# Side-chain replacements in a minibinder against a response regulator domain

The starting design is a helical minibinder of 63 residues, and its predicted structure does not settle into any reliable position on the target, a response regulatory domain-containing protein from Candidatus Falkowbacteria. All structures and binding outcomes described here are computed, and none has been measured.

Target sequence: MKEKKKANVLLVDSDKISLMYYGEILKNYFTNIYKTENGQSAKGIISQLEDKQACFDLAIIYNKLDDMPGQEICQLVRAKNQKAKIITVTTNPFSYKIANARAEGFDNYLLKPVTVQKFLEVIRD

Starting binder sequence: QEEDKELLEFIKAFKEKMKKNKGDPKKVYYLAFQLFELVEHFSSSEELKEEVKRELTEFLAKL

Predicted complex (target, then binder):
């Protein structure tokens, strides 16, 4: 039996189906996956982990959340864990590139529609 | 062997979302893509994989 990595993973996306999709991929590899539908909920979970002296090791954040830019959540995750891997998701294939993601504080990006293979490649990178 | 209950639940949710979005072919194609990807990578049942592929093919053909 393959052992899952003990890590805290944050998913932030207003699309419930996307959260279910990423969660199904990740549950085969990680033990603690937190799904949130907006920035305020993400802030709450980050604060709850902080109260337990814990932080997120991986975050997948849609870049245009309904209530705030995904960049704001990225900054909060990074503030607690400078080594966190933080990936944004976008639908803009023409103007969003790795330089844009890194300028906003993300380590990499995923373009919808996201394949399982591409998702795993990016989170391992 | 029995499939993961969570995977079966996701299959159902994706199919329902596809039906609701019949008027938006781009969104339907995206949802079908995601469902196909999940089933192909995480189902242990070749029967379920073929059933999903057949259902998706038939659904997309009627758009």
């Amino acid at each position: 039996m393959k052992e899952k990595k003990k890590a805290n993973v944050l998913l932030v996306d207003s699309d419930k189906i996307s959260l279910m999709y990423y969660g199904e991929i990740l549950k085969n590899y990680f033990t603690n996956i937190y799904k949130t539908e907006n920035g305020q909920s993400a802030k709450g979970i980050i604060s709850q982990l902080e109260d337990k002296q814990a932080c997120f090791d991986l975050a997948i954040i849609y870049n245009k959340l309904d209530d705030m830019p995904g960049q704001e959540i990225c900054q909060l995750v990074r503030a607690k864990n400078q080594k966190a891997k933080i990936i944004t998701v976008t639908t803009n294939p023409f103007s969003y590139k790795i330089a844009n993601a890194r300028a906003e504080g993300f380590d990499n990006y995923l373009l919808k529609p996201v394949t399982v293979q591409k998702f795993l490649e990016v989170i391992r990178d | 062997q029995e499939e993961d209950k969570e995977l079966l639940e996701f299959i159902k949710a994706f199919k329902e979302k596809m039906k609701k979005n019949k008027g938006d072919p781009k969104k339907v194609y995206y949802l079908a893509f995601q469902l196909f990807e999940l089933v192909e990578h995480f189902s242990s049942s070749e029967e379920l994989k073929e059933e999903v592929k057949r259902e998706l093919t038939e659904f997309l053909a009627k758009l």

Each variant is made from the baseline, the best design so far, and is compared with it. Replacements are always in the binder.

## The faces of helices 1 and 2

F10M exchanges an aromatic ring on helix 1 for a flexible, nonpolar chain. The variant ranks about the same as the baseline and is not kept. Neither design is placed reliably enough to assign contacts.

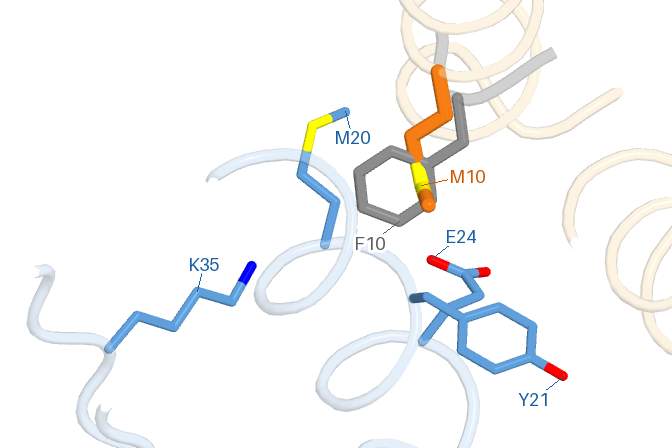
F10M near target M20, Y21, E24 and K35, with the old side chain in gray, the new one in orange and target residues in blue. Only one of the repeated predictions is pictured each time, with dashes for its possible hydrogen bonds; only those that persist from model to model count as bonds in the text.

H41P puts a proline into helix 2 and is predicted to diminish binding. The placement remains uncertain, but proline lacks the backbone hydrogen that holds a helix together and may distort this one.

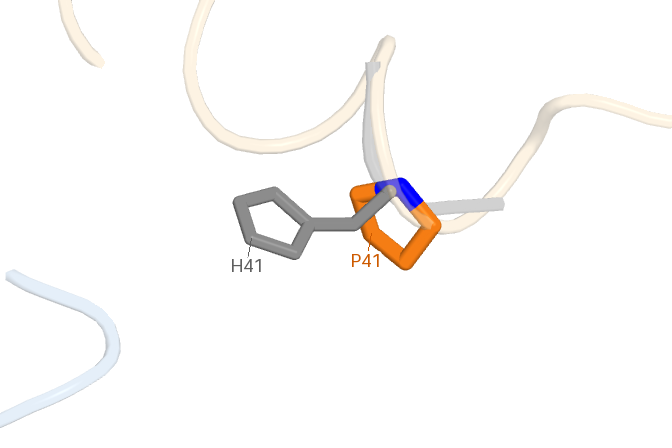
H41P, with the earlier binder superimposed on the variant's pose.

Y30R, L31M and E37F together add a positive charge to helix 2, vary a nonpolar side chain and turn an acid into an aromatic residue. Predicted binding is essentially unchanged, so the baseline stands. No defined interface emerges, and the individual effects cannot be separated.

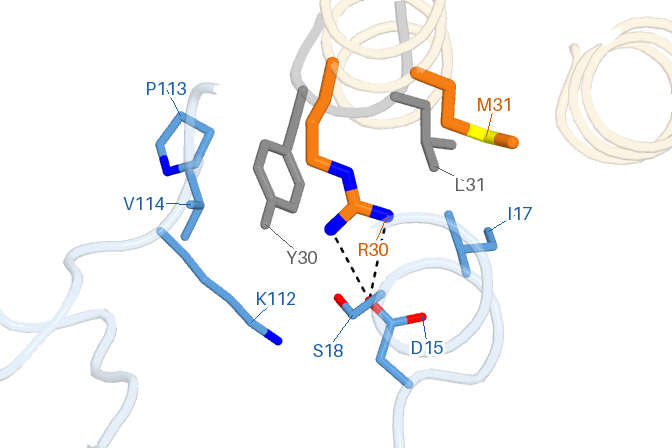
Y30R and L31M with target D15, I17, S18, K112, P113 and V114.

F33W enlarges an aromatic side chain on helix 2. This variant is expected to be a weaker binder, and there are no dependable contacts to explain why.

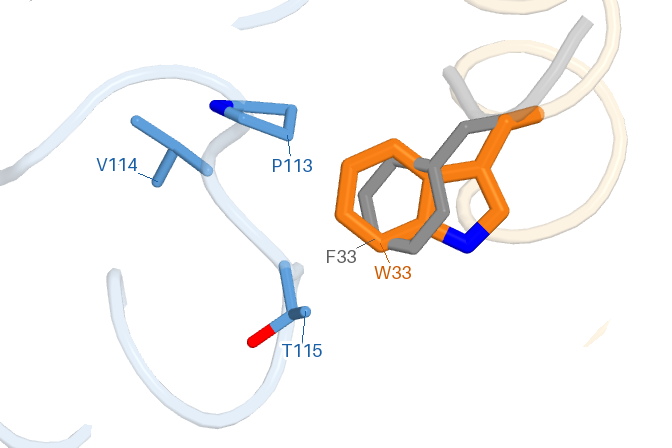
F33W with target P113, V114 and T115.

F14Y adds a hydroxyl to a ring on helix 1. It ranks roughly level with the baseline and is set aside, with the binder's position still unresolved.

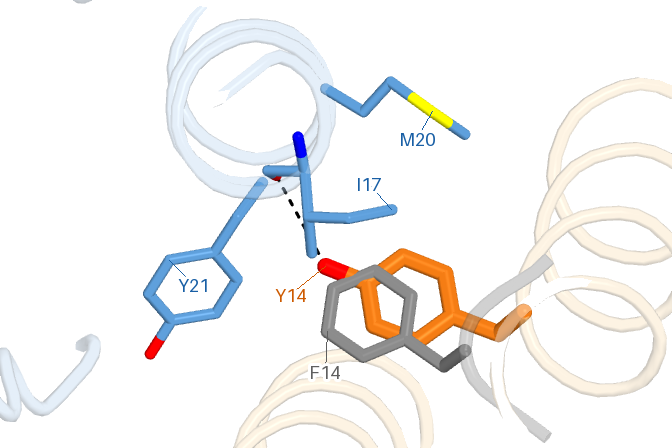
F14Y with target I17, M20 and Y21.

F14L, Y30W and L38R remove a ring from helix 1, enlarge one on helix 2 and put a charge in place of a leucine. The combination is predicted to destabilize the complex. Without a trustworthy pose the cause is unclear, and the starting design remains the baseline.

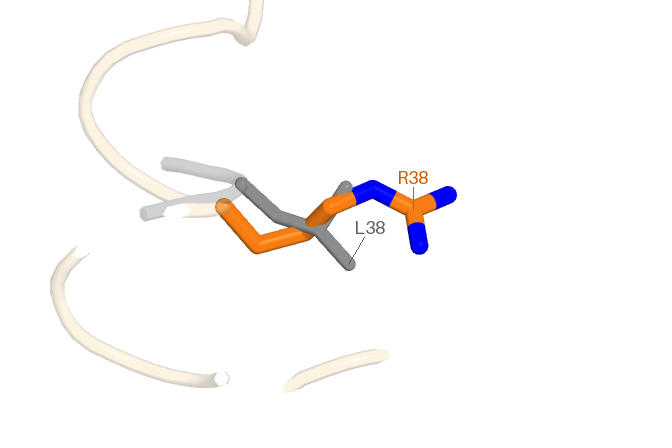
L38R, with the earlier binder superimposed on the variant's pose.

## Position 17 on helix 1

K17M replaces a lysine that has no assignable contacts with an uncharged chain of similar length. The replacement is predicted to boost binding and becomes the baseline. The binder now has a defined position, with its M17 resting against target M20. A nonpolar side chain probably suits that methionine better than a charged one does.

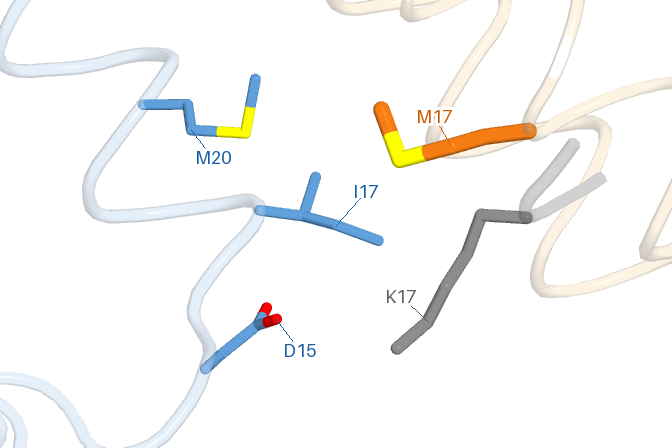
K17M with target D15, I17 and M20.

M17Y then exchanges the methionine lying against target M20 for a tyrosine. The variant is expected to be a much stronger binder and is carried forward. Binder Y17 lies against target I17, and contacts shift across the interface. Binder L7 meets target E24, binder E37 meets target V116, and binder Q34 forms a hydrogen bond to the backbone of target V114. In exchange, binder Y30 loses a hydrogen bond to target S18, and binder F33 leaves target P113 and V114. The broad ring may cover the branched isoleucine well, although the reseating of the binder could matter as much.

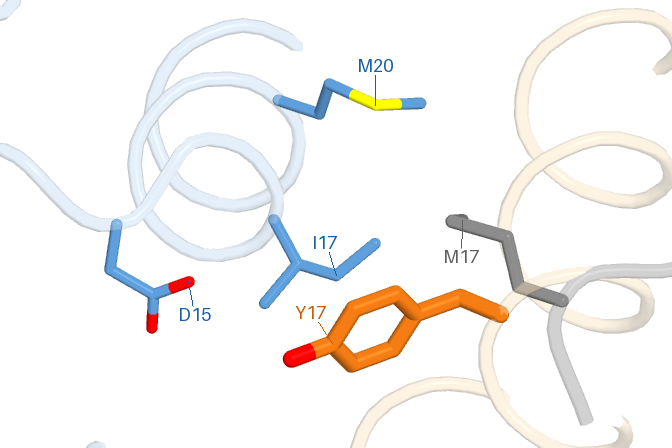
M17Y with target D15, I17 and M20.

## The charged edge and the nonpolar center

E6R reverses the charge of a helix 1 glutamate that lies against target K27 and forms a salt bridge with it. The variant ranks far worse. Binder R6 still touches target K27, and it gains a salt bridge to target E24 and a hydrogen bond to target N28. Binder F14 reaches target M20, but the contacts that binder L7, Q34 and E37 gained with M17Y disappear. The new polar interactions apparently do not make up for these losses and the broken pairing with the lysine.

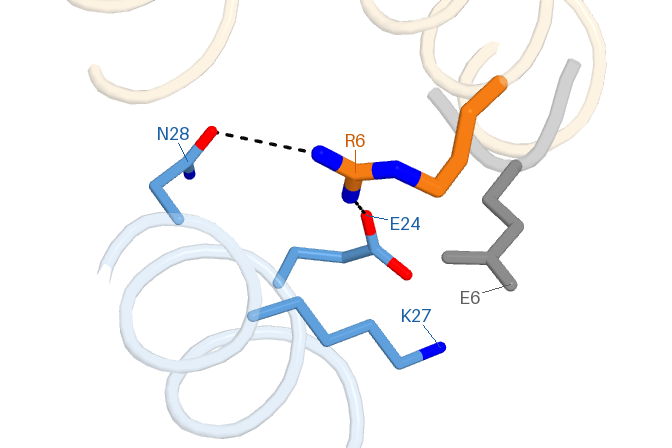
E6R with target E24, K27 and N28.

On helix 2, Q34F replaces a glutamine that touches target Y21 and bonds to the backbone of target V114. It is predicted to destabilize the complex substantially. Binder F34 contacts target I17 and Y21 but cannot make the hydrogen bond. Binder F33 returns to target P113 and V114, binder E37 moves from target V116 to Y21, and binder L7 and F10 lose target E24 and Y21, respectively. The rigid ring probably crowds the space around the target tyrosine and displaces its other partners.

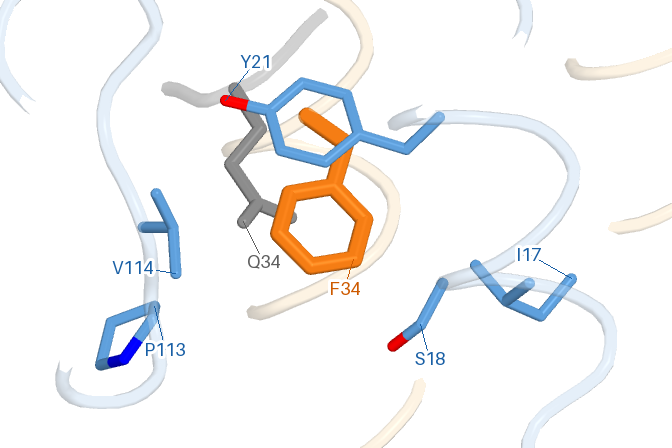
Q34F with target I17, S18, Y21, P113 and V114.

F10L, A13M and Y17D alter helix 1 together. In the baseline, binder F10 spans target M20, Y21 and E24, binder A13 touches target M20, and binder Y17 covers target I17. A much weaker binder is expected. Binder L10 retains only target M20, binder M13 reaches target I17 and M20, and binder D17 touches target I17 while sitting near the like charge of target D15. Among other shifts, binder E37 loses its packing against target V116 and its bond to the backbone of target Q117. Reduced aromatic coverage and charge repulsion are both plausible causes, but neither is isolated.

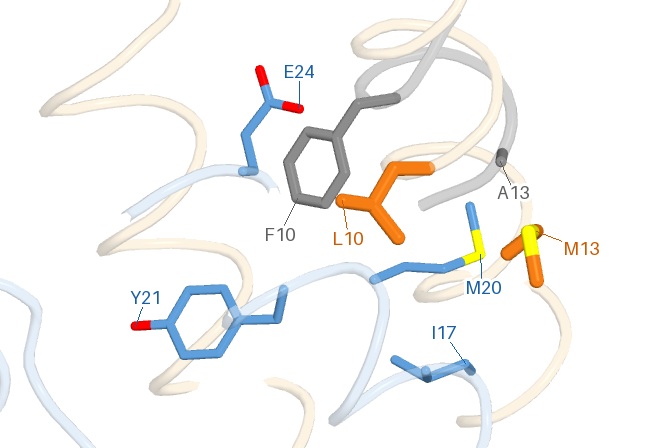
F10L and A13M with target I17, M20, Y21 and E24.

Y17H substitutes a smaller, more polar ring for the tyrosine on target I17. This is predicted to diminish binding sharply. Binder H17 touches target I17 and M20, and binder F33 regains target P113, but binder L7, Q34 and E37 again lose the contacts that arrived with tyrosine. An aromatic ring alone seems insufficient, and tyrosine's larger surface may help set the angle at which the binder sits.

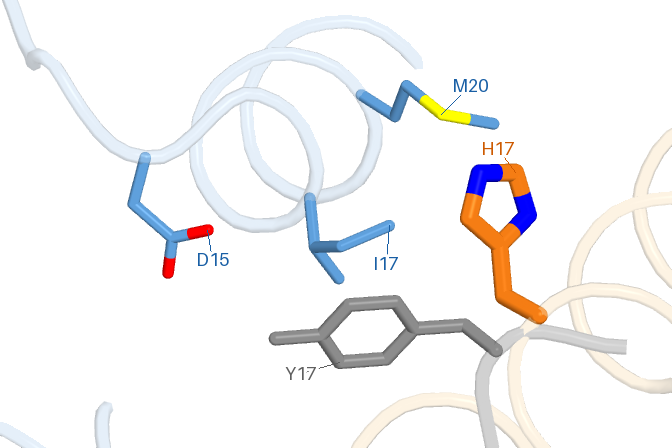
Y17H with target D15, I17 and M20.

Q34L puts a leucine where glutamine contacts target Y21 and the backbone of target V114. The variant ranks worse and is not kept. Binder L34 stays on target Y21 without the hydrogen bond. Binder Y30 and F33 recover target S18 and P113, while binder E37 shifts toward target Y21, giving up its packing with target V116 and its bond to target Q117. The lost backbone bonds may account for the drop, which is milder than with the bulkier phenylalanine.

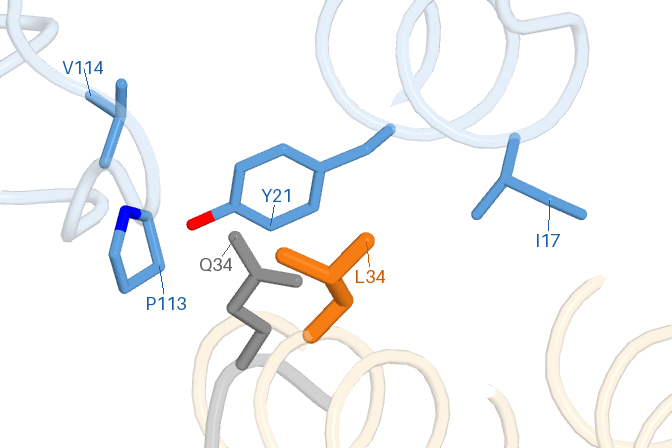
Q34L with target I17, Y21, P113 and V114.

L38Y enlarges a helix 2 leucine that nestles against target Y21 and E24. The replacement is predicted to destabilize the complex severely, and the binder no longer has a reliable position. No new contacts can be read, though a tyrosine may simply be too large for this space.

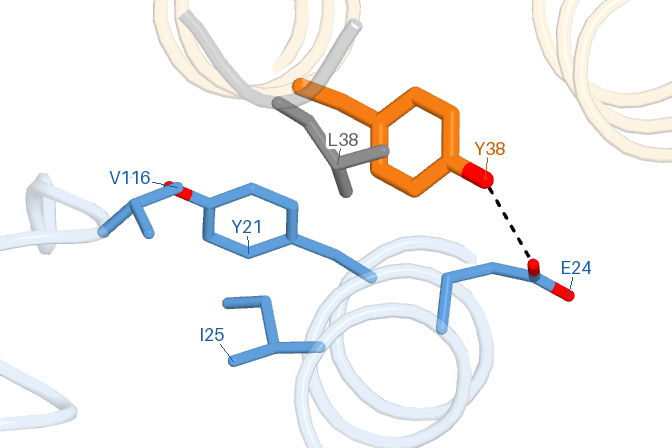
L38Y with target Y21, E24, I25 and V116.

## Helix 2 and the target segment from P113 to L120

Y30E, Q34L and H41T change helix 2 together. Beforehand, binder Y30 rests on target P113, binder Q34 engages target Y21 and V114, and binder H41 touches target V116 and L120. The combination is predicted to stabilize the complex, and all three replacements enter the baseline. Binder E30 only grazes target P113, binder L34 contacts target Y21 and T115, and binder T41 keeps target V116. Binder L7 loses target E24, while binder E37 holds its contacts. Because Q34L alone ranks worse, the gain appears to depend on one or both of its companions. Their smaller side chains may let the helix settle in a way that suits leucine, but neither can be credited separately.

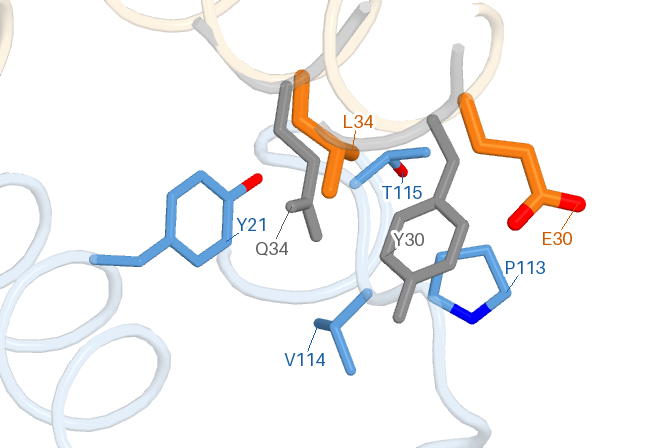
Q34L and Y30E with target Y21, P113, V114 and T115.

E37S shortens a glutamate that lies along target T115 and V116 and accepts hydrogen bonds from the backbone of target V116 and Q117. The variant is expected to be a far weaker binder, and its placement becomes uncertain. Target V116 and Q117 begin a helix, where exposed backbone amides typically favor a negative partner. Serine is uncharged and probably too short to reach them. The earlier variant containing E37F says little about this role, since its baseline has no defined interface to lose.

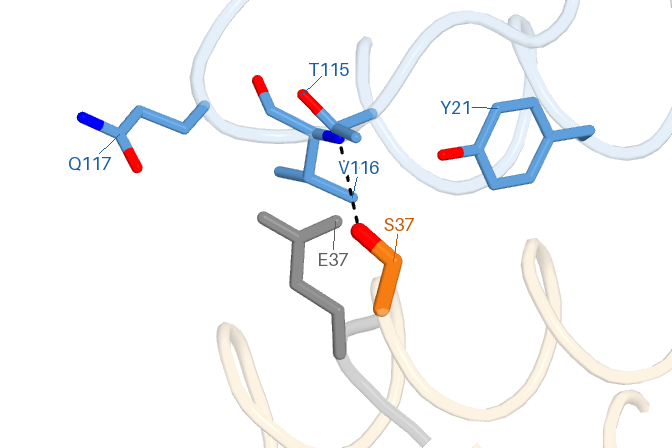
E37S with target Y21, T115, V116 and Q117.

## Helix 1 and the target segment from M20 to N28

F10R introduces a positive charge in place of the ring that spans target M20, Y21 and E24. It ranks far worse, and the binder cannot be positioned with confidence. Arginine could in principle pair with target E24, but this site probably needs nonpolar coverage more. That reading is compatible with the neutral F10M result, which keeps the position nonpolar and comes from a design without a settled pose.

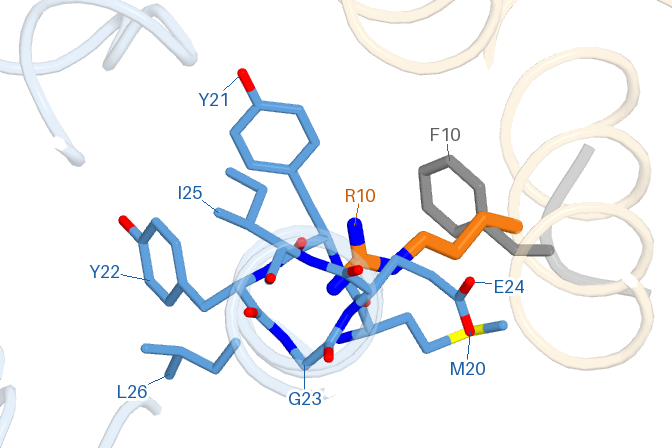
F10R superimposed on the earlier design's pose, with target residues M20 through L26.

E6R is made in the current baseline, where the glutamate forms a salt bridge with target K27 but also lies near the like charge of target E24. The replacement is predicted to diminish binding greatly and is not kept. Binder R6 again pairs with target E24, touches target K27 and bonds to target N28. It also approaches the positive charge of target K4, and binder F33 loses target T115. The agreement between the two backgrounds suggests that complementing target K27 matters more here than pairing with target E24.

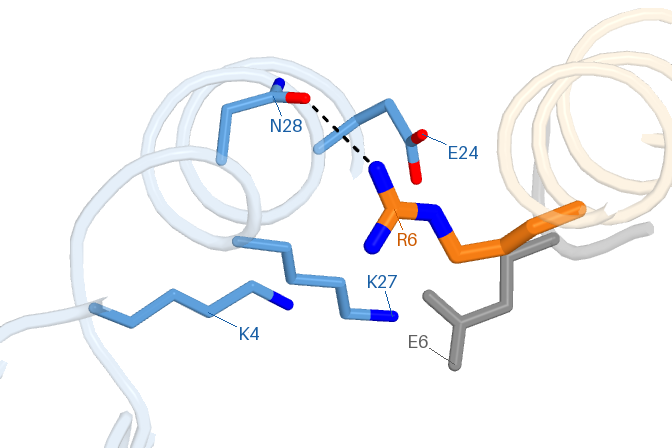
E6R with target K4, E24, K27 and N28, with the earlier binder superimposed on the variant's pose.

## The whole interface

The best design carries K17Y, reached by way of methionine, together with Y30E, Q34L and H41T. It ranks far better than the starting design, and its interface is predicted with confidence.

Final binder sequence: QEEDKELLEFIKAFKEYMKKNKGDPKKVYELAFLLFELVETFSSSEELKEEVKRELTEFLAKL

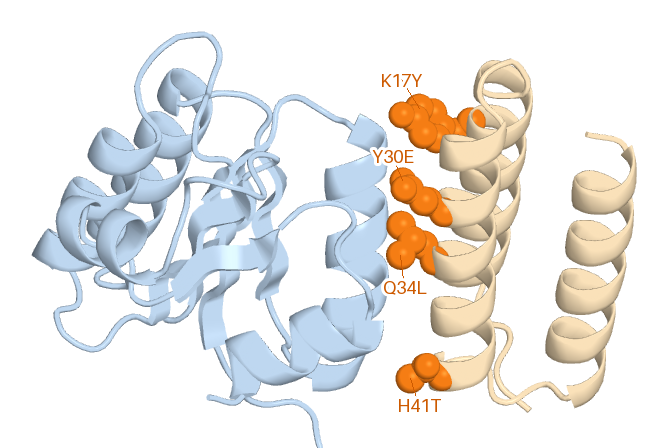
The final complex, with the target in pale blue, the binder in pale orange and the side chains that differ from the start as orange spheres.

The predictions favor a binder that covers target I17, M20 and Y21 with aromatic and nonpolar side chains of suitable size. The clearest preferences are for tyrosine at binder position 17, phenylalanine at 10 and leucine at 38. Binder A13 and F14 add to this surface, and binder F33 rests on target T115. Binder F42 extends the coverage to target I25, N28, Y29 and V116, although no variant tests it. Leucine at binder position 34 is favored only in the variant that also has glutamate at 30 and threonine at 41.

Acidic side chains are favored on either side of this center. Binder E37 bonds to the backbone of target V116 and Q117, while binder E6, joined by the untested D4, pairs with target K27. The predictions argue against arginine at binder positions 6 and 10, a short side chain at 37, bulky rings at 34 and 38, proline at 41, and smaller or charged substitutes for the tyrosine at 17.